# Reshaping a nanobody interface against a YhcH/YjgK/YiaL protein

The target is a YhcH/YjgK/YiaL family protein from Bacteroidota, possibly a single domain of it. The site is built mostly from beta strands, with neighboring loops and a little helix, and it mixes hydrophobic and aromatic side chains with polar and charged ones.

Target sequence: MVIDKIENYRLYSKLTKRLAKGFEFITETDLVTIESGKHQIDNDDVFAIVQEYDTKEEKDCVLEGHHKYIDIQYVIQGVELMGFTPLTNQLVVEENLEKDYTFYNGETSMLRVEEGMFTIFFPEDLHRPSVKAGEISKVKKVVVKVKI

Starting nanobody: EVQLVESGGGLVQPGGSLRLSCAASGRTLSYYAFAWFRQAPGQEREFVAGISWSNGDTLYADSVRGRFTNSRDNSKNTLYLQMNSLRAEDTAVYYCAAVPSRFFDPAVIQDFVDYWGQGTLVTVSS

Backbone model:
Amino acid sequence: MVIDKIENYRLYSKLTKRLAKGFEFITETDLVTIESGKHQIDNDDVFAIVQEYDTKEEKDCVLEGHHKYIDIQYVIQGVELMGFTPLTNQLVVEENLEKDYTFYNGETSMLRVEEGMFTIFFPEDLHRPSVKAGEISKVKKVVVKVKI
Amino acid sequence: EVQLVESGGGLVQPGGSLRLSCAASGRTLSYYAFAWFRQAPGQEREFVAGISWSNGDTLYADSVRGRFTNSRDNSKNTLYLQMNSLRAEDTAVYYCAAVPSRFFDPAVIQDFVDYWGQGTLVTVSS
């Protein structure tokens, strides 16, 4: 799992060519004005999901993981907490291999992710995003899905 | 998984009302948001209304705002769409849908539906 400020992205973009494409999208796109929705970067190998939403209580947020894709989650505007825990023995609640998500039960450590910061969640990084940081507030976020 | 069964469709005159129901079943309902979509003949499915299972937040398409009310009864695992002031352009097959709760957002919800019901026909005709 990675949490860092966007200025340090080059340390992580060297890991794979597809991660580099994901960070290129984040750093070269006008994200403040980008429309919400799905954006293709490299067919199904690299794509972005842009959303605007209010943060939620932790109990209303889902703990999830992905087998086929890495998440780069970049906070464009606002702040949220993201729960994190490594995959170990957590109870699998539901799995959809075709859609590449698995829901889990488990405790997490909370990460404060502010505007201009990103996380990278690899397949064994279980995450609970969109949790309120103090008060419920509006967030604009991009999630870049990067195929392994 | 999630299974969805719609009911309550039928023939109604313009200005009339109908209430659609969606019976949801499965062990993982709390991991989903739920939505109504509709499809008129020769057209693509379009989002109508959505409701979050966990907190009851609602979304509405602009074309139905103020006329349709989405609600849920978690004790019966049932979703409702109250449709008032019906118009001829509301004629469609209405589908109940389940989407992972993180995609409860009008901009993306149609791209991430995991489960569909079979649909129920609503005809608005004089």

All structures and binding outcomes here are computed predictions, and none comes from an assay. Residues are numbered sequentially along each chain, without an antibody numbering scheme. Each round alters the nanobody's binding loops (CDR1, CDR2 or CDR3) and is compared with the parent sequence, the best design so far. Substitutions carry forward only when the variant ranks higher.

## Round 1: R to S at position 102

In CDR3, R102 forms a salt bridge with target E64 and a backbone hydrogen bond with target Q51. With serine, predicted affinity is about the same. The salt bridge goes, the backbone bond stays, and binder P100 and D114 gain contacts with target F103 and N96, respectively. The charge pair seems dispensable, or those gains offset it.

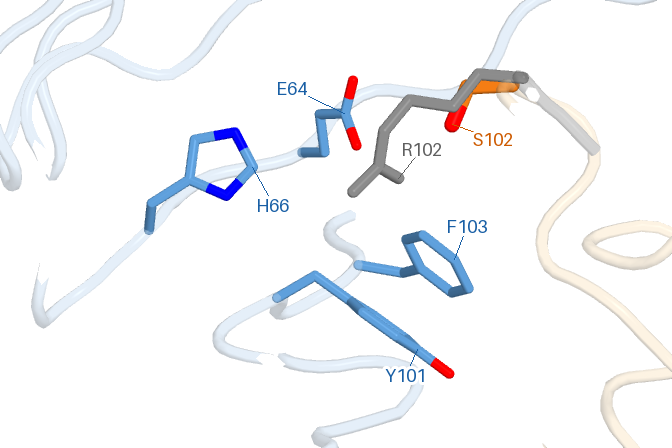
R to S at position 102 near target E64 and Y101, with the old side chain gray, the new one orange and target residues blue. Throughout, dashed lines are the polar contacts of just the one model drawn; some don't hold up in repeat predictions, and the text doesn't count them.

## Round 2: S to W at position 101

S101 in CDR3 only grazes target K56 and V62. The tryptophan variant ranks lower. Its ring rests against target K56, C61 and S130, but binder Y31 loses its hydrogen bond to target N105, and binder Y32 leaves target F103. The added bulk may unsettle CDR1.

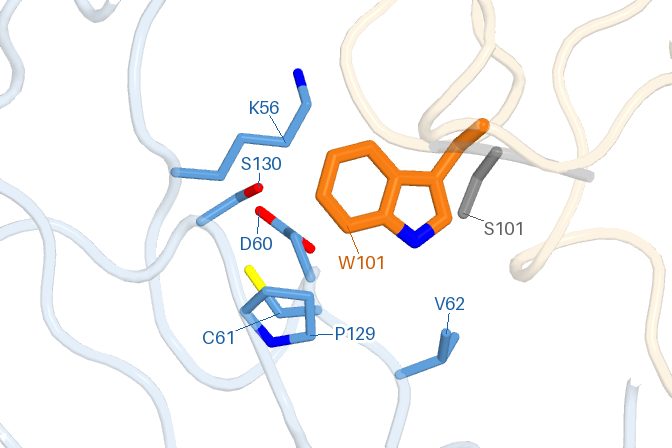
S to W at position 101, with target K56, C61, V62 and S130.

## Round 3: V to I at position 108

V108 in CDR3 sits against target G37 and Q51. Isoleucine, one carbon larger, is expected to hurt. It keeps these neighbors and reaches target I49, while binder F103 loses its own contact with I49. The two side chains may be competing for space.

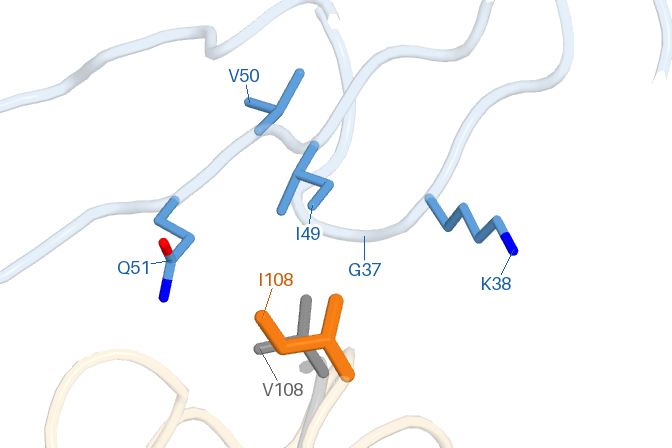
V to I at position 108, with target G37, I49 and Q51.

## Round 4: R to S at position 102, F to L at position 103

Binder R102 pairs with target E64, and binder F103 leans on target I49. Changing both leaves the ranking essentially level. S102 keeps the backbone bond to target Q51, which L103 merely brushes. Neither large side chain appears essential.

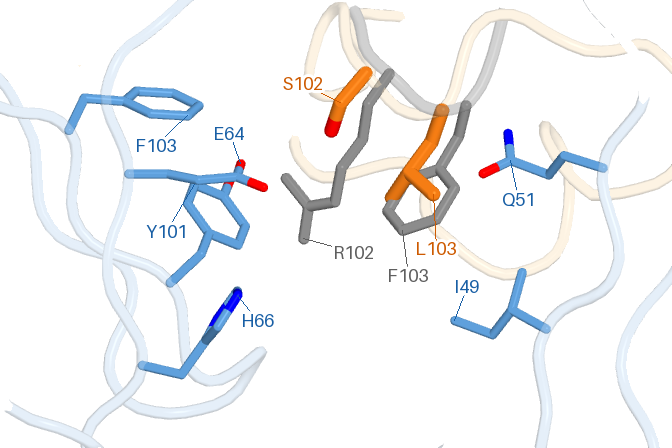
R to S at position 102 and F to L at position 103, with target I49, Q51 and E64.

## Round 5: N to Y at position 55

N55 in CDR2 makes only glancing contact with target D60. Tyrosine comes out about even in the prediction. It lies against target K56 and D60 and hydrogen bonds to D60, but binder Y32 loses its bond to target Y101. Gain and loss may cancel.

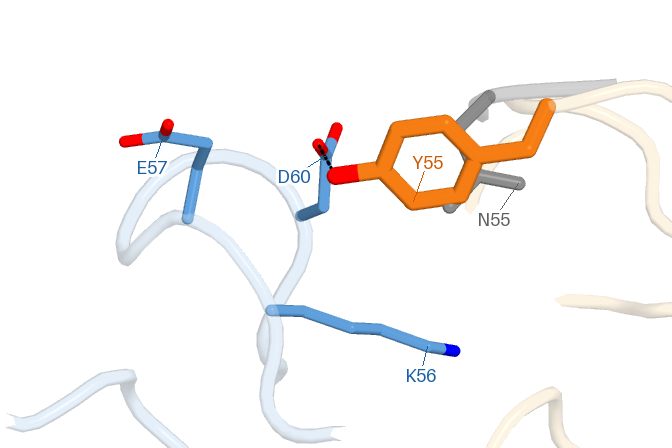
N to Y at position 55, with target K56 and D60.

## Round 6: Y to T at position 32, D to K at position 111

Y32 in CDR1 hydrogen bonds to target E94 and Y101 and rests on target F103, while D111 in CDR3 skims target K38. Predicted affinity falls sharply, and the nanobody cannot be placed reliably. Threonine probably lacks the reach of tyrosine, and the new lysine could repel K38, but the effects cannot be separated.

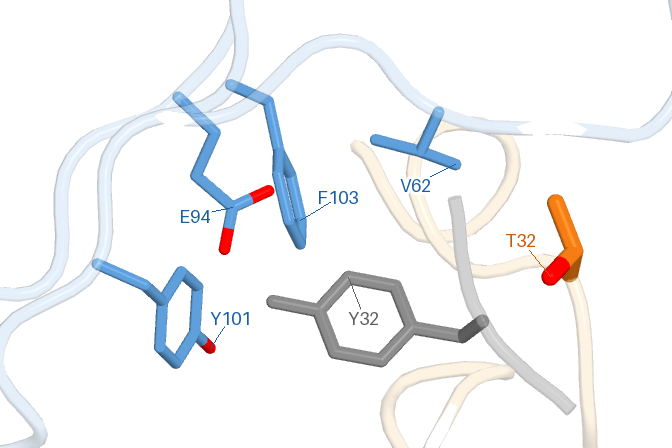
Y to T at position 32, overlaid on the parent's pose, with target E94, Y101 and F103.

## Round 7: F to Y at position 112

F112 in CDR3 makes hydrophobic contact with target I49. Adding a hydroxyl leaves predicted affinity roughly unchanged. Y112 sits only loosely near target K38, F47, I49 and K99. Elsewhere, binder Y32 and F103 lose contacts while binder P100 and D114 gain some, suggesting a rearrangement with little net effect.

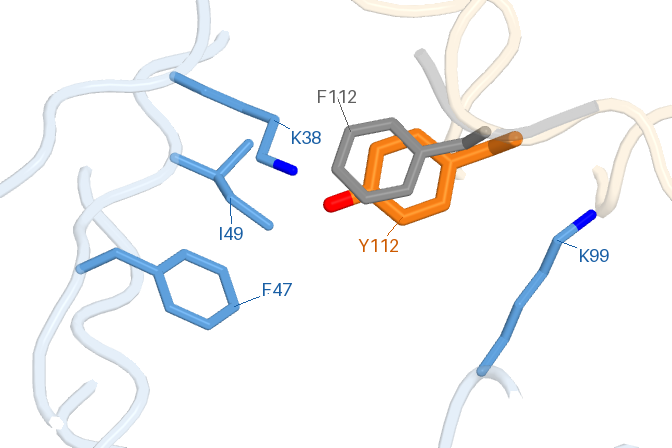
F to Y at position 112, with target K38, F47, I49 and K99.

## Round 8: D to N at position 105

D105 in CDR3 hydrogen bonds to target Q51. Asparagine, similar in shape but uncharged, comes out far behind in the prediction. The bond disappears, leaving N105 in marginal contact with target E52. The site may need the carboxylate, since asparagine replaces an accepting oxygen with a hydrogen bond donor.

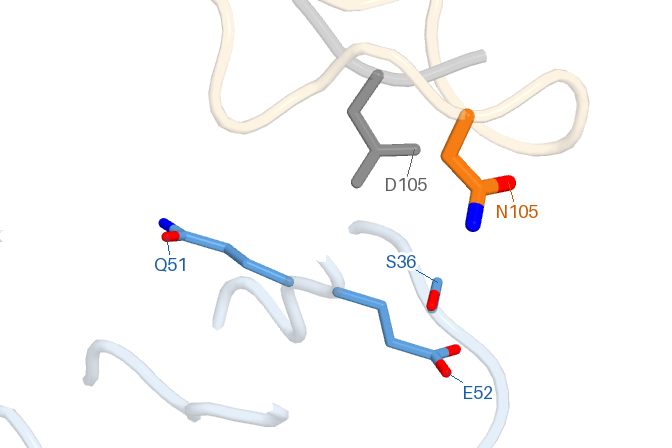
D to N at position 105, with target S36, Q51 and E52.

## Round 9: V to W at position 108

Binder V108 nestles beside target G37 and Q51. With tryptophan, the design ranks far lower, and no trustworthy arrangement of the complex emerges. Contact with a glycine means lying close to the target's backbone, which probably leaves no room for a double ring.

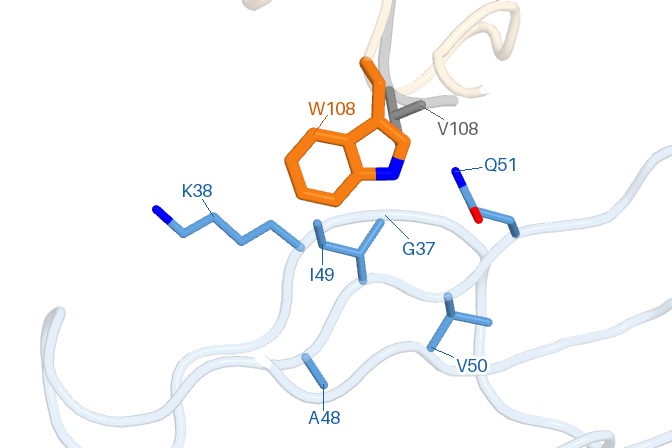
V to W at position 108, with target G37, I49 and Q51.

## Round 10: A to T at position 107, V to M at position 108

In CDR3, A107 touches target S36, and V108 touches target G37 and Q51. Enlarging both is expected to hurt badly. The modelled complex is too uncertain to assign contacts. Crowding would fit the other results at position 108, though either substitution could be responsible.

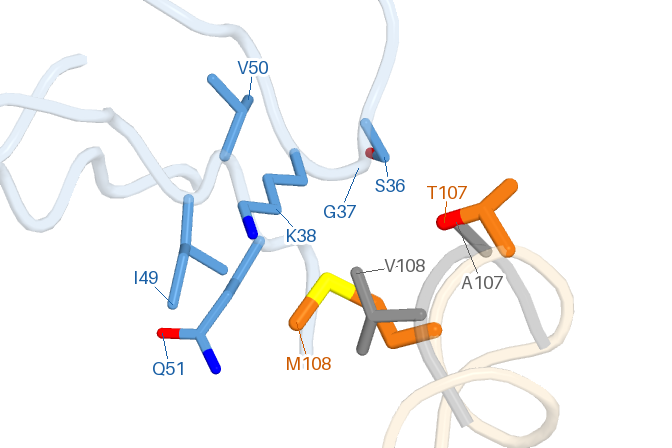
A to T at position 107 and V to M at position 108, with target S36, G37 and Q51.

## Round 11: S to L at position 52, F to L at position 103

S52 in CDR2 has no consistent contact with the target, and binder F103 lies against target I49. Predicted affinity rises, and this variant becomes the parent sequence.

L52 meets target K56, plausibly along the lysine's hydrocarbon stem, while L103 just grazes target Q51. Binder N55 also settles against target D60, and binder D105 against Q51. The new contacts around CDR2 offer a possible explanation, but neither substitution is tested alone.

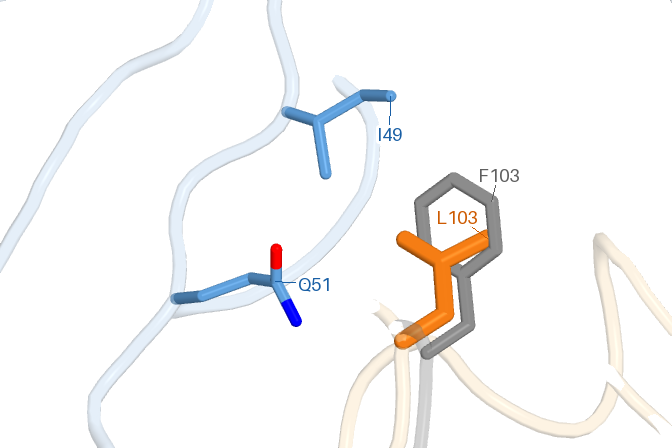
F to L at position 103, with target I49 and Q51.

## Round 12: Y to L at position 31, D to N at position 105

Y31 in CDR1 covers target V62, V93 and F103 and hydrogen bonds to target N105. Binder D105 now touches target Q51 and bonds to the backbone of target E52. The double substitution ranks far lower and yields no dependable binding geometry. Asparagine alone is very costly in round 8, so this says little about leucine at position 31.

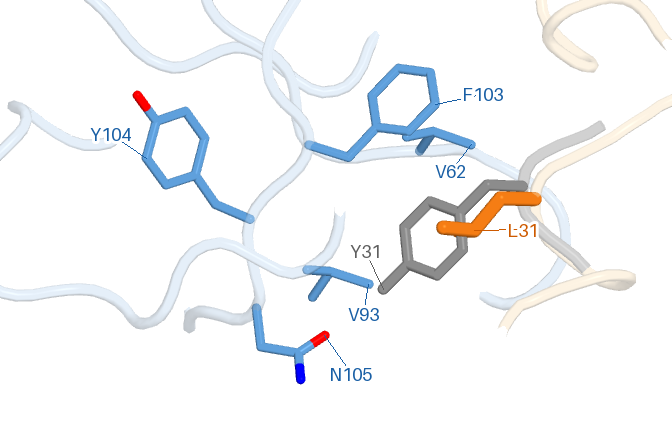
Y to L at position 31, with target V62, V93, F103 and N105.

## Round 13: R to Q at position 102

Binder R102 still forms its salt bridge with target E64. With glutamine, predicted affinity falls. Q102 keeps the backbone bond to target Q51 and hydrogen bonds to E64. Lost charge alone is an unlikely cause, since serine is tolerated. Perhaps glutamine pays for ordering a flexible side chain without a salt bridge in return.

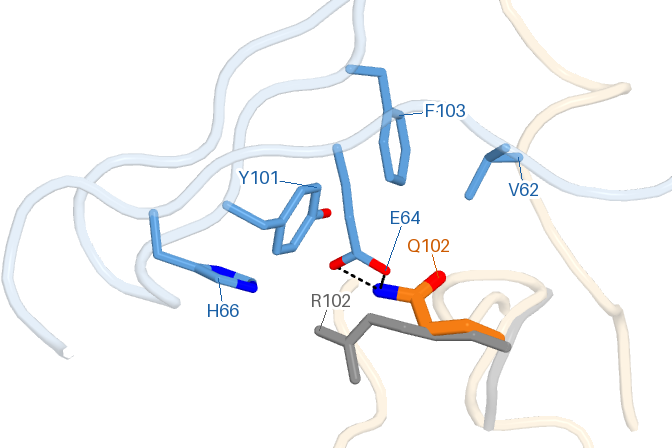
R to Q at position 102, with target E64, H66 and Y101.

## Round 14: R to S at position 102

Serine again replaces the arginine paired with target E64, this time in a binder carrying L52 and L103. The prediction is roughly a tie, so arginine stays. S102 bonds to E64 and, through its backbone, to target Q51. Glutamine does the same, so these contacts do not explain the difference between them.

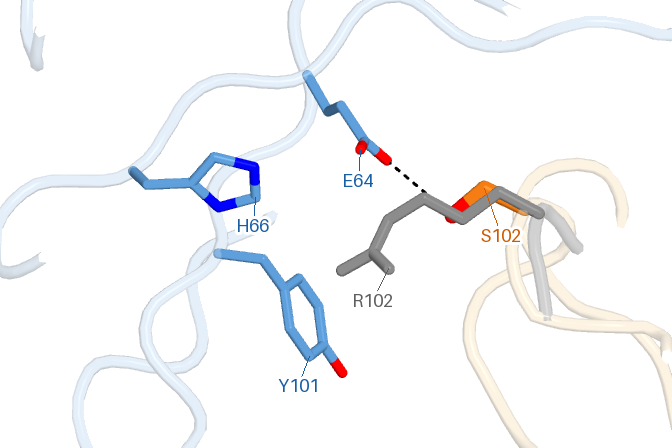
R to S at position 102, with target E64, H66 and Y101.

## Round 15: L to D at position 52

Binder L52 rests against target K56. Aspartate comes out behind in the prediction. It forms a salt bridge with K56, but binder S54 and N55 lose contacts with target D60, and binder D105 loses its packing with target Q51. An exposed salt bridge often gains little, and the new negative charge may repel nearby D60.

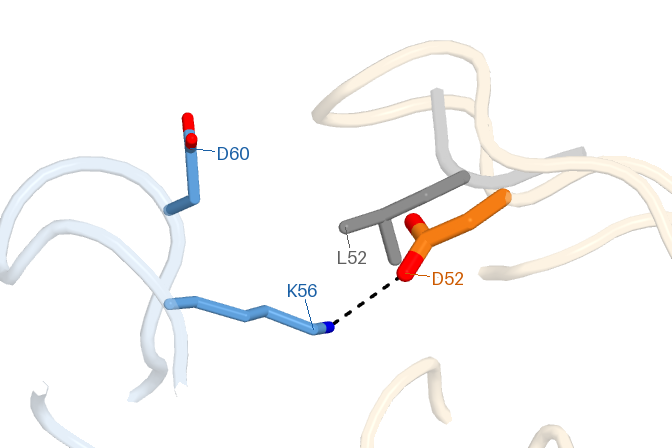
L to D at position 52, with target K56 and D60.

## Round 16: F to S at position 112

The ring of binder F112 covers target I49. Serine ranks lower. It makes only faint contact with target K99, although binder D105 gains a hydrogen bond to target Q51. Since tyrosine is tolerated here, the position seems to favor a large aromatic side chain.

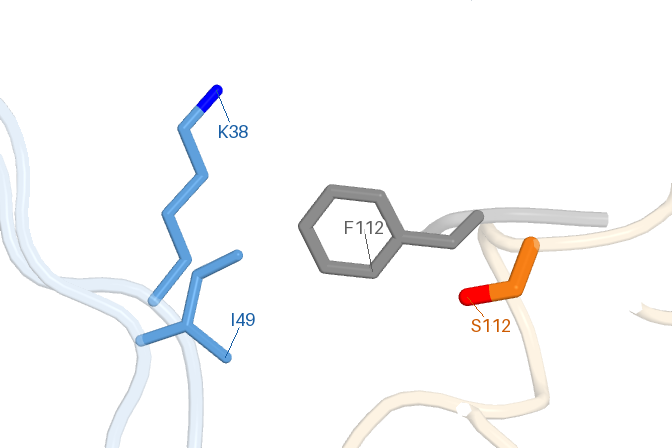
F to S at position 112, with target K38 and I49.

## Round 17: D to A at position 114

D114 in CDR3 touches target Y101 and hydrogen bonds to it. Alanine is expected to help, and it joins the parent sequence. A114 keeps the packing without the bond, and binder Y32 now also lies against Y101. The bond may not have repaid the cost of stripping water from a carboxylate.

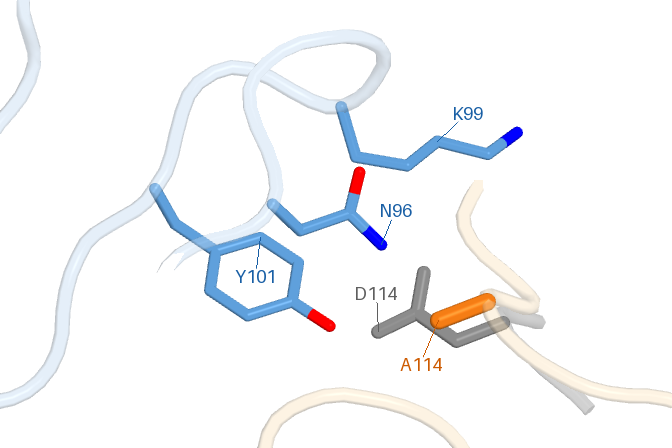
D to A at position 114, with target N96, K99 and Y101.

## Round 18: R to S at position 102

In the parent carrying A114, binder R102 touches target P129 as well as pairing with target E64. Serine comes out ahead in the prediction and is kept. S102 hydrogen bonds to E64 and retains the backbone bond to target Q51, while binder L103 closes onto target I49 and binder D111 onto target K38. The smaller residue may let CDR3 settle closer. The same substitution is neutral in round 14, so its benefit appears to depend on A114.

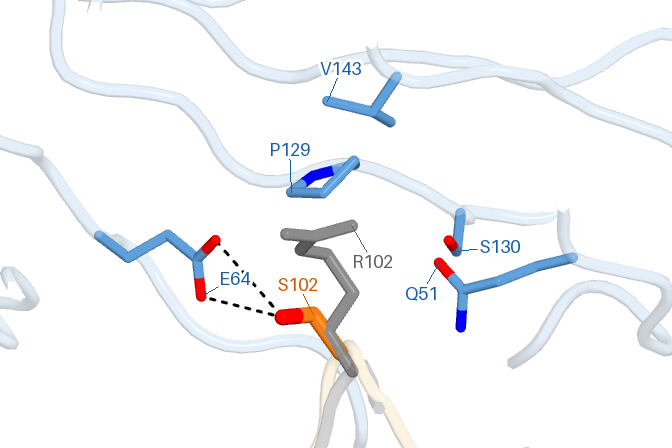
R to S at position 102, with target Q51, E64 and P129.

## The final design

The best design comes from round 18 and ranks far higher than the start, with a confidently predicted interface. It carries S to L at position 52, R to S at position 102, F to L at position 103 and D to A at position 114.

Final nanobody: EVQLVESGGGLVQPGGSLRLSCAASGRTLSYYAFAWFRQAPGQEREFVAGILWSNGDTLYADSVRGRFTNSRDNSKNTLYLQMNSLRAEDTAVYYCAAVPSSLFDPAVIQDFVAYWGQGTLVTVSS

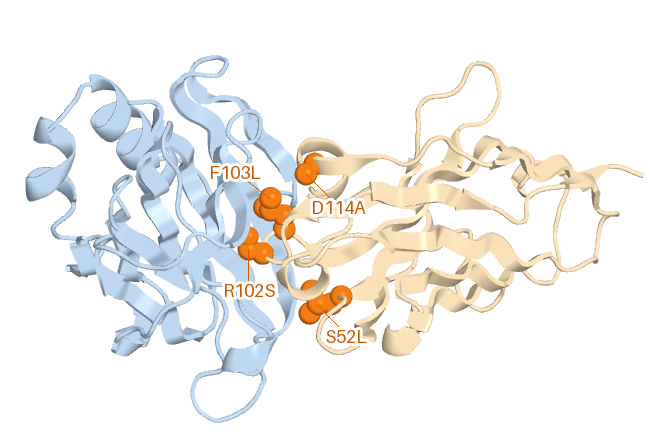
The whole final complex, with the target pale blue, the binder pale orange and side chains that differ from the start as orange spheres.

## What this target wants from a binder

The predictions favor a CDR3 that fits closely along the target strand carrying I49, Q51 and E52. Aspartate at binder position 105 is the clearest polar preference, since even asparagine is expected to hurt badly. Compact valine suits position 108, where every variant with a larger residue ranks lower. Near target I49, position 112 favors an aromatic ring, and position 103 accepts leucine or phenylalanine.

Binder position 102 makes its backbone bond to target Q51 with every side chain tried. The predictions favor serine there once position 114 is alanine, a small nonpolar partner for target Y101.

In CDR2, leucine at position 52 is preferred to aspartate beside target K56, and binder S54 and N55 bond to target D60. In CDR1, Y31 and Y32 cover the patch around target V93, E94 and F103. Keeping both is the cautious choice, although neither is tested alone.

The predictions also argue against tryptophan at position 101 and glutamine at position 102. More broadly, they do not reward an extra contact or salt bridge for its own sake, so each substitution is best judged by what happens across all the binding loops.